# Nanobody substitutions against a UPF0033 domain-containing protein

The target is a UPF0033 domain-containing protein from Hyphomicrobiales, or possibly one domain of it: MPVDADPGKPGSEQPDSDQPDSDLPRLLDLKGLKCPLPALHTRRALERATPGQRFEVVCTDPMAVIDIPHLVRQLGDIVESSERRAVELVFRIRKA

The starting nanobody, numbered sequentially along its chain, is: QVQLVESGGGLVQAGGSLRLSCAASGRTSSILYMGWFRQAPGKEREFVAAILMIGDGTYYADSVKGRFTISRDNAKNTVYLQMNSLKPEDTAVYYCAAAKIPYGPGYNESEYDYWGQGTQVTVSS

This is the structural model for those sequences.
């Protein structure tokens, strides 16, 4: 468990709940991972999330087109939008 | 918003071939899945074929397997349906459809968010 205080990095301290980035979806950067890893990481994040929490899941494995929506529906959560960007797939998900 | 325009329909003799095209325009990056449905007079609209817009996934109704081929050209935002060995029972209006979120292989028309106007295919004996 790394507990570092680096005074040269303004965002590295352990801040309270009033951080501005708490208004943004949590990024799950899963680029480069292959089936089944993108779905496994997304499942873990959703199972630990509180209702209403949003995620932006970014993948490069084409299997994620099927795997992520299927997983999200299986968990009872919500895919709010999806997008393909050149070689990336992006899913915006909300914990129900 | 996405708009879909089909082309390539017409009259063809049994045993012949026809290629349908579906050109997508608008916010096409939100589309992960495209497919073809058809509706003959007095029948329900039925699934024909579907393709993932990324990766290699293609899916076909049993009635067209081996005769029809779905393909895509992402540079042109266009999906094709190559129809070979056509039969009179293939006569129908063919509809292109697109989905933002692919919850399955695309057999159910309720999974599709956008629809084209349809193009008539008539196969005579």
């Amino acid at each position: 468990m790394p507990v570092d205080a680096d005074p040269g990095k303004p965002g590295s301290e352990q801040p309270d709940s009033d951080q501005p980035d708490s208004d943004l979806p949590r990024l799950l950067d899963l680029k480069g991972l292959k089936c089944p890893l993108p779905a496994l990481h997304t499942r873990r994040a959703l199972e630990r999330a509180t209702p209403g929490q949003r995620f932006e899941v970014v993948c490069t494995d084409p299997m994620a087109v099927i795997d992520i929506p299927h997983l999200v529906r299986q968990l009872g959560d919500i895919v709010e939008s999806s997008e393909r960007r050149a070689v990336e797939l992006v899913f915006r998900i909300r914990k129900a | 918003q996405v708009q879909l325009v089909e082309s390539g329909g017409g009259l063809v003799q049994a045993g012949g071939s026809l290629r349908l095209s579906c050109a997508a325009s608008g916010r096409t990056s939100s589309i992960l899945y495209m497919g073809w449905f058809r509706q003959a007079p007095g029948k329900e609209r039925e699934f024909v074929a579907a393709i993932l817009m990324i990766g290699d996934g293609t899916y076909y109704a049993d009635s067209v397997k081996g005769r029809f081929t779905i393909s895509r050209d992402n540079a042109k935002n266009t999906v094709y349906l190559q129809m070979n060995s056509l039969k009179p029972e293939d006569t129908a209006v063919y509809y292109c459809a697109a989905a933002k979120i692919p919850y399955g292989p695309g057999y159910n028309e309720s999974e599709y968010d956008y629809w084209g106007q349809g193009t008539q295919v008539t196969v005579s004996s």

Every structure and every change in binding described here comes from computer prediction, and none has been measured at the bench.

1. What does Y103I do in the nanobody's CDR3? Predicted binding is reduced. In the starting design, which serves as the first template, Tyr103 lies against Pro69 and Arg73 on a target helix. With isoleucine, the complex can no longer be modelled reliably. A flat aromatic ring probably covers the proline and the long arginine side chain better than a short, branched group can. Tyr103 stays.

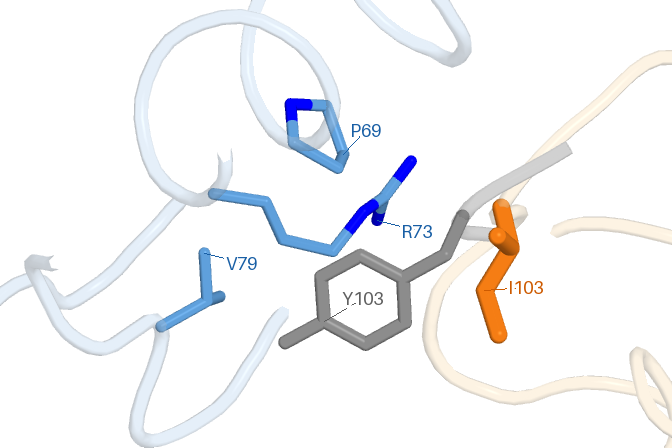
Y103I near target Pro69, Arg73 and Val79, with the old side chain in gray, the new one in orange and the target's residues in blue. Each close-up shows one of several predicted models, with close polar atoms joined by dashes; the text goes by what most predictions agree on, which may be fewer bonds.

2. How does M53L fare in CDR2? The modelled interface improves, and this mutant becomes the template. Methionine and leucine both rest on Arg84 in a target strand, so the contacts alone do not explain the gain. Leucine is similarly hydrophobic but less flexible, and may settle more readily against the nonpolar stem of the arginine.

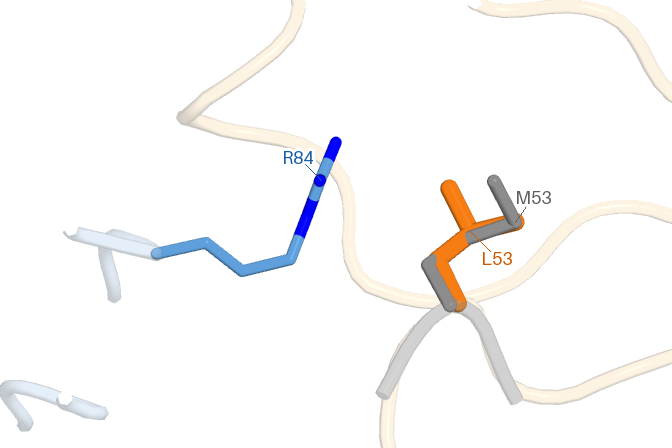
M53L beside target Arg84.

3. What happens when L32G removes a side chain from CDR1? The substitution is predicted to be severely damaging. Leu32 reaches both the target's helix, at Val65, and its strands, at Ser82, Arg84 and Phe91. The glycine mutant has no dependable binding arrangement. It presumably leaves this largely hydrophobic space empty, and may loosen the loop as well.

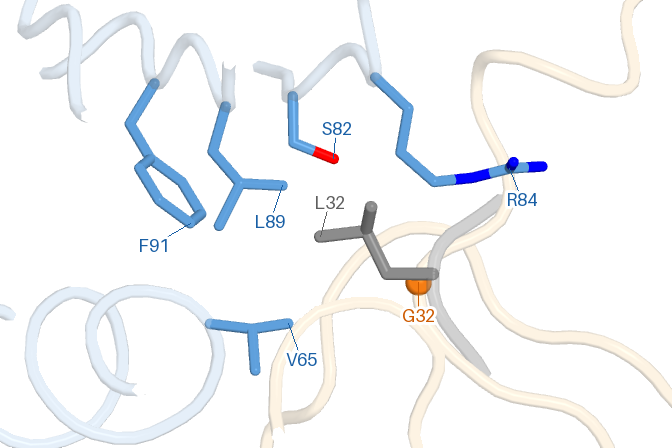
L32G laid onto the template's pose, with target Val65, Ser82, Arg84, Leu89 and Phe91.

4. Does shortening a CDR3 side chain with I101V matter? Predicted binding is essentially unchanged. Valine touches the same target residues as isoleucine, Pro69 in the helix and Val79 in a strand. Both side chains are hydrophobic and branch close to the backbone, and isoleucine's extra carbon seems to add little. The template keeps Ile101.

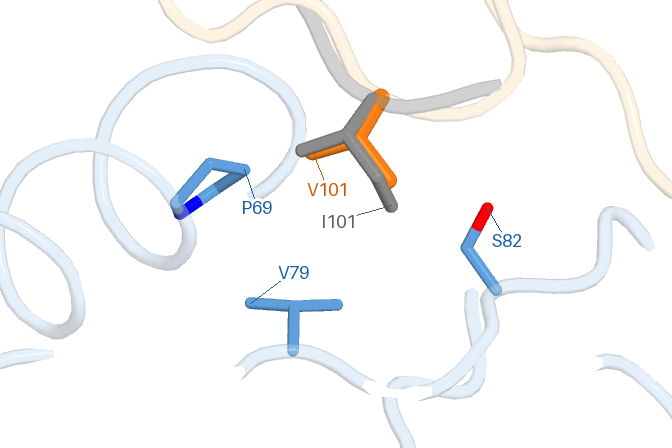
I101V with the old binder laid onto the new pose, near target Pro69, Val79 and Ser82.

5. What comes of L32W, which puts the largest side chain into CDR1? The modelled interface deteriorates sharply. Where leucine fits among the target's Val65, Ser82, Arg84 and Phe91, tryptophan yields no trustworthy complex. Hydrophobic character is apparently not enough, and the rigid double ring is probably too bulky for the space between helix and strands.

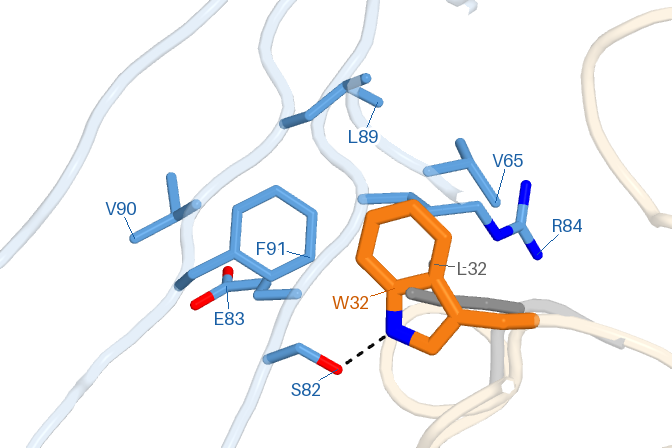
L32W among target Val65, Ser82, Arg84, Leu89 and Phe91.

6. How does a negative charge at the same position, L32D, play out? It is predicted to be strongly deleterious, and the nanobody's placement becomes uncertain. Aspartate could in principle pair with the target's Arg84, but it would also replace leucine's nonpolar surface beside Val65 and Phe91. The cost of shielding a charge from water there likely outweighs any attraction.

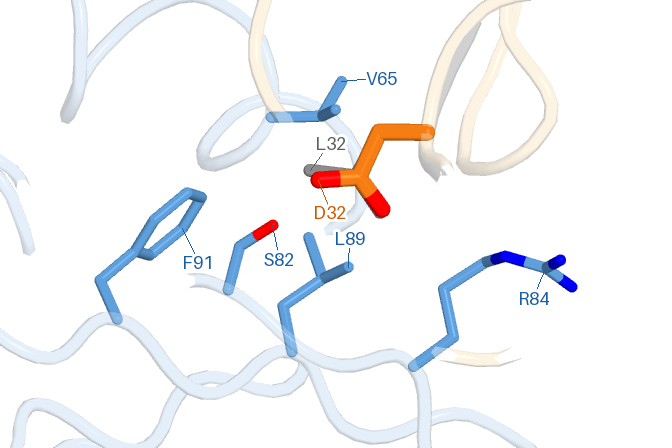
L32D laid onto the template's pose, with target Val65, Ser82, Arg84, Leu89 and Phe91.

7. And what about tyrosine, in L32Y? Predicted binding is greatly reduced, with no convincing complex to inspect. Tyrosine is longer and flatter than leucine and ends in a hydroxyl that needs a hydrogen-bonding partner. Both its shape and its polar tip may suit the space by the target's Val65 and Phe91 poorly. Leu32 remains in the template.

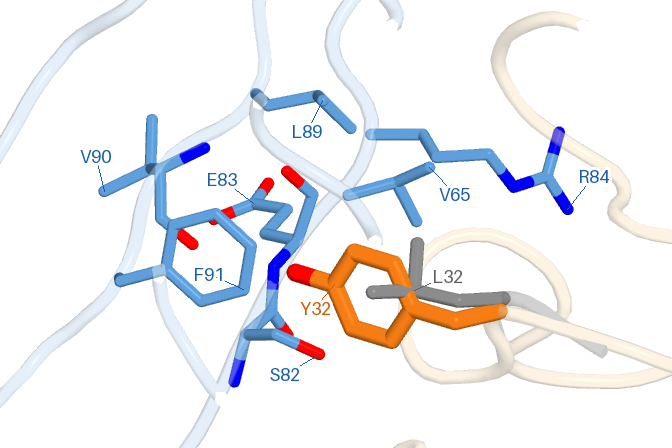
L32Y laid onto the template's pose, near target Val65, Ser82, Arg84, Leu89 and Phe91.

8. What is the effect of adding a ring to CDR2 with G55F? The modelled interface deteriorates badly. Gly55 only grazes Pro62 on the target's helix, and the phenylalanine mutant cannot be placed with confidence. There may be no room for a ring, or the loop may need a backbone shape that glycine adopts easily. This mutant cannot separate the two explanations, and Gly55 is kept.

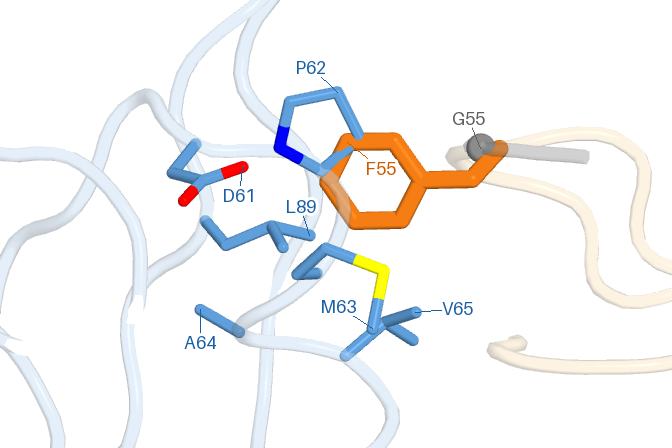
G55F laid onto the template's pose, near target Asp61, Pro62, Val65 and Leu89.

9. How does CDR3 respond to I101M? This substitution is predicted to be highly damaging. Isoleucine sits against the target's Pro69 and Val79, whereas methionine gives no reliable model of the complex. Since valine is tolerated, the position seems to prefer a compact, branched side chain to a long, flexible one. Branching may also help hold the loop in shape.

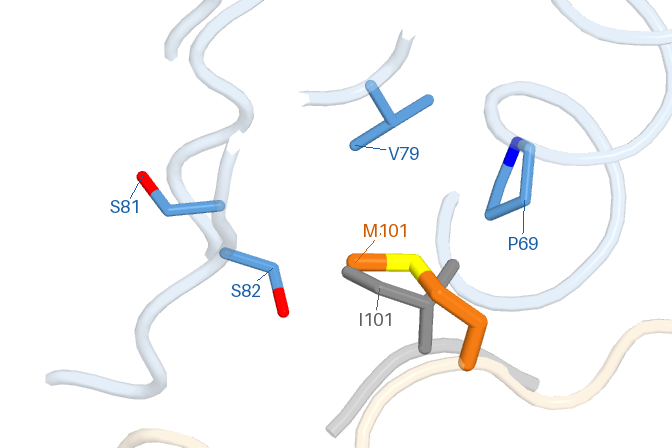
I101M near target Pro69, Val79, Ser81 and Ser82.

10. Where does L32F leave the design? Predicted binding is reduced, though less severely than with the other replacements of this CDR1 residue. Again no dependable arrangement emerges. Phenylalanine lacks tyrosine's hydroxyl and is smaller than tryptophan, which may soften the penalty. Even so, leucine's size and branched shape appear to match the site by the target's Val65 and Phe91 better, and it stays.

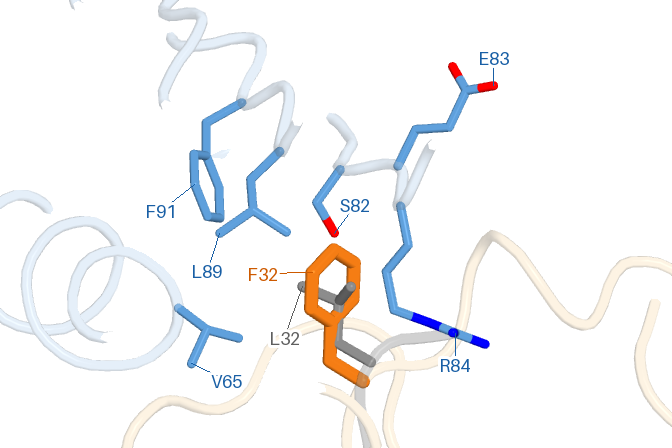
L32F among target Val65, Ser82, Arg84, Leu89 and Phe91.

11. What follows from placing a polar amide in CDR2 with L53Q? The substitution is predicted to be deleterious. Leu53 leans on the target's Arg84, and with glutamine the binding mode is left in doubt. An amide can hydrogen-bond to arginine, but the order here is leucine, then methionine, then glutamine, which suggests that nonpolar contact matters more. Leu53 is retained.

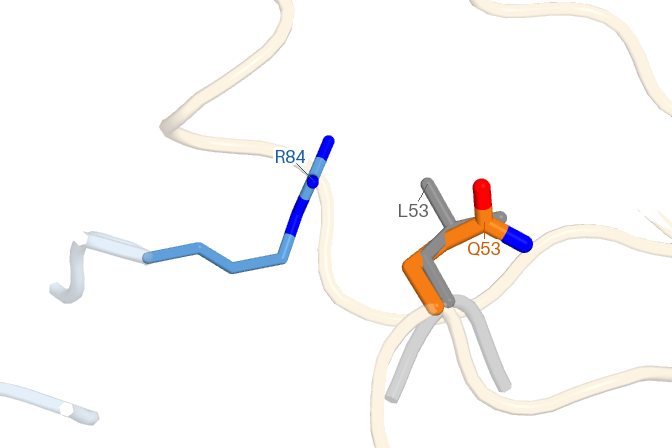
L53Q beside target Arg84.

12. What does Y33L change in CDR1? The modelled interface improves markedly, making this mutant the new template. Neither tyrosine nor leucine at this position keeps a lasting contact with the target, but the neighbouring nanobody residue, Leu32, now also reaches target Leu89. The benefit is therefore likely to be indirect. Replacing the ring may let the loops settle differently and seat Leu32 more fully.

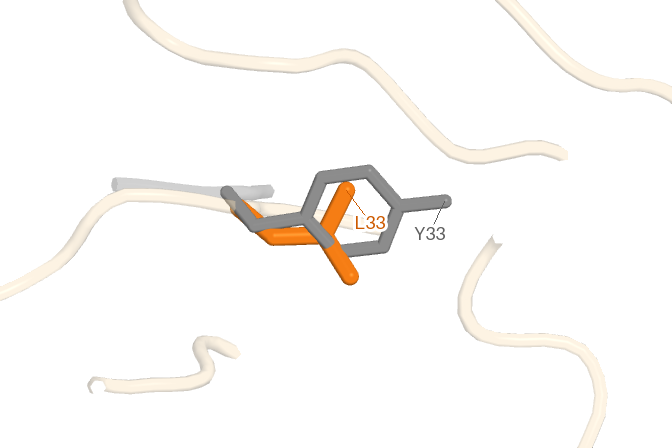
Y33L, with no target residue close enough to be drawn.

13. How does an aromatic ring in CDR2 perform in I54F? It is predicted to be advantageous, and Phe54 joins the template. Just before this substitution, Ile54 packs against target Val65. Phenylalanine keeps that contact and extends to Pro62 in the helix, Arg84 and Leu89 in the strands, and Val87 and Glu88 in a loop. The nanobody's Lys100 loses a backbone hydrogen bond with target Ser82, but the ring's wider coverage of this partly hydrophobic patch appears to more than compensate.

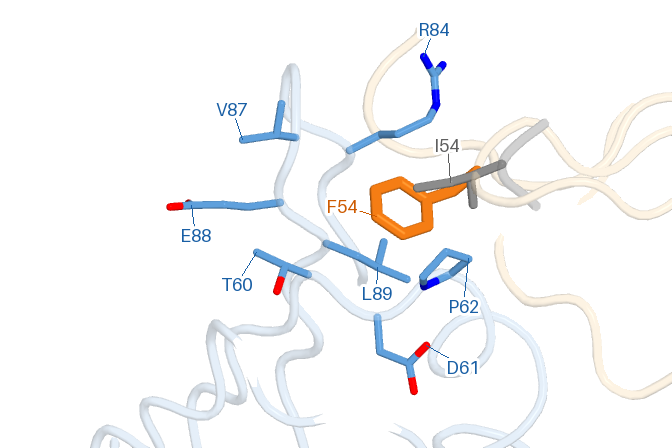
I54F among target Pro62, Arg84, Val87, Glu88 and Leu89.

14. Does Y59H, further along CDR2, make a difference? It is predicted to be neutral. Tyr59 merely brushes the target's Ile66, and the smaller histidine makes no persistent contact. This position seems to lie at the rim of the interface, where losing a faint touch costs little. With nothing gained, the template keeps Tyr59.

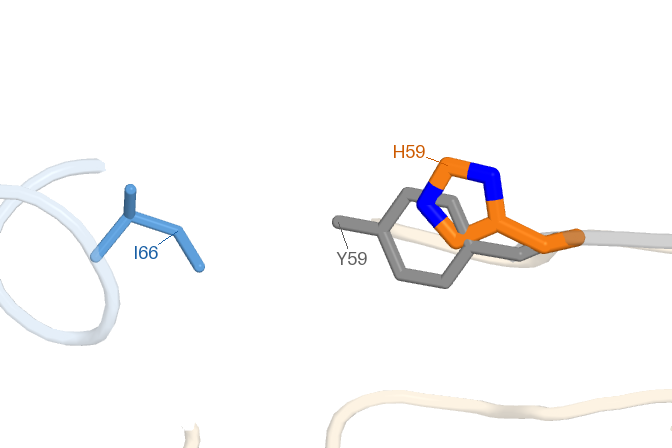
Y59H near target Ile66.

15. What happens with L52T, at the other end of that loop? Predicted binding is drastically reduced. Leu52 covers Val65 and Ile66, adjacent hydrophobic residues on the target's helix, while the threonine mutant has no well-defined placement. Threonine is shorter and carries a hydroxyl, so it probably both falls short of this patch and matches its chemistry poorly. Leu52 stays.

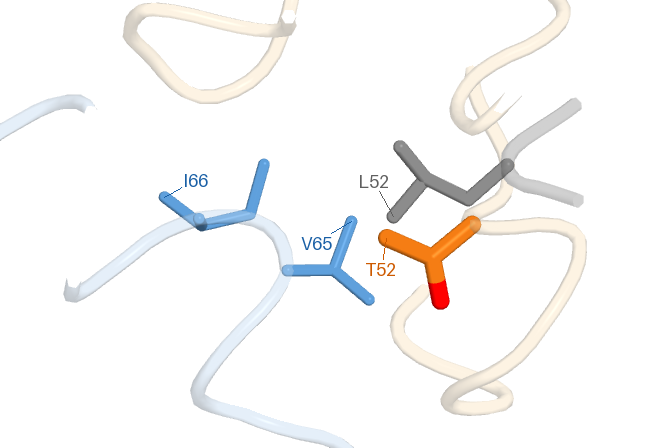
L52T beside target Val65 and Ile66.

16. How does the design take P102M in CDR3? The modelled interface deteriorates. Proline lightly touches the target's Val65, Pro69 and His70, and methionine makes equally faint contact with Val65, Ile66 and Pro69. The nanobody's Ser30 and Lys100 gain backbone hydrogen bonds with target Ser82, but its Leu52 loses its packing against Val65 and Ile66. Proline's rigid ring may hold CDR3 in a shape that lets the neighbouring loop meet the helix, and the new hydrogen bonds do not seem to make up the loss. Pro102 is kept.

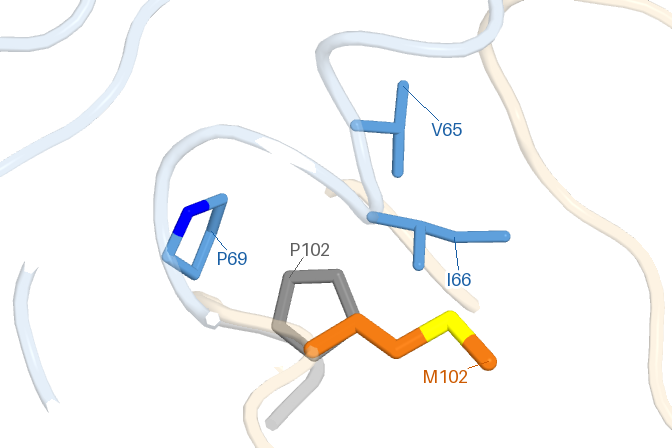
P102M near target Val65, Ile66 and Pro69.

17. What does L33M do in CDR1? The substitution is predicted to be tolerated, with binding about the same. Like leucine, methionine here has no regular contact with the target. The nanobody's Leu52 loses its contact with target Val65, at no evident cost. Both leucine and methionine seem to suit position 33, suggesting that the earlier gain came from exchanging tyrosine for a slimmer, nonaromatic side chain. The template keeps Leu33.

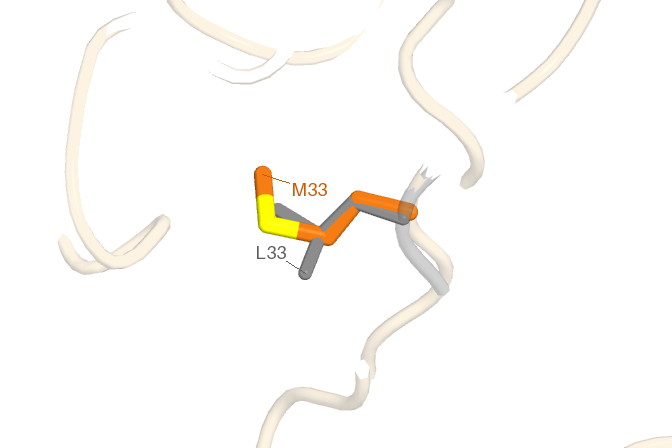
L33M, with no target residue near enough to be drawn.

The best design carries Y33L, M53L and I54F. Its interface is modelled with confidence, and its predicted binding is greatly improved over the starting nanobody.

Its sequence is: QVQLVESGGGLVQAGGSLRLSCAASGRTSSILLMGWFRQAPGKEREFVAAILLFGDGTYYADSVKGRFTISRDNAKNTVYLQMNSLKPEDTAVYYCAAAKIPYGPGYNESEYDYWGQGTQVTVSS

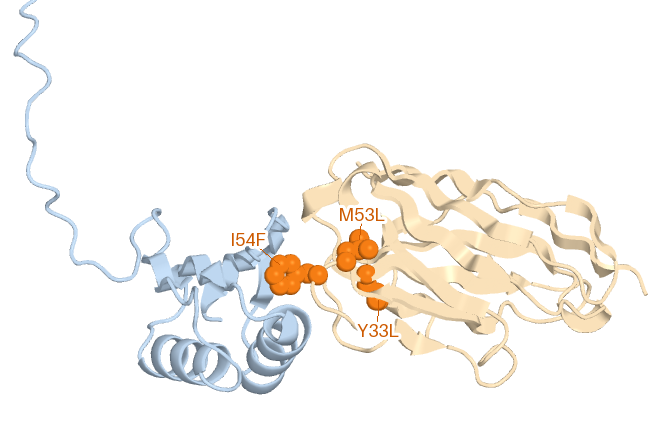
The whole final complex, with the target in pale blue, the nanobody in pale orange and the side chains changed by Y33L, M53L and I54F as orange spheres.

For this target, the predictions favor closely fitted hydrophobic side chains spanning a helix and the neighbouring strands. Nanobody Leu32 is central, meeting target Val65, Ser82, Arg84, Leu89 and Phe91, and the smaller, charged and aromatic replacements tried all do worse. Around it, the nanobody's Thr28, Ser29 and Ile31 form hydrogen bonds involving backbone atoms with target Arg84, although these positions were not varied. Position 33 appears to act indirectly and favors leucine or methionine over tyrosine.

In CDR2, the predictions favor leucine at 52 against the target's Val65 and Ile66, leucine at 53 against Arg84, and phenylalanine at 54 across the patch from Pro62 to Val87 and Leu89. In CDR3, they favor isoleucine or valine at 101 against target Pro69 and Val79, and proline at 102. Tyrosine is preferred at 103, where it packs against target Pro69 and Arg73 and, in the best design, makes backbone hydrogen bonds with His70 and Arg73.

The models argue against polar or charged replacements for the leucines at 32, 52 and 53, methionine at 101 or 102, and trading the ring at 103 for isoleucine. Added bulk depends on its location: phenylalanine is predicted to be beneficial at 54 but deleterious at 32, and strongly so in place of Gly55.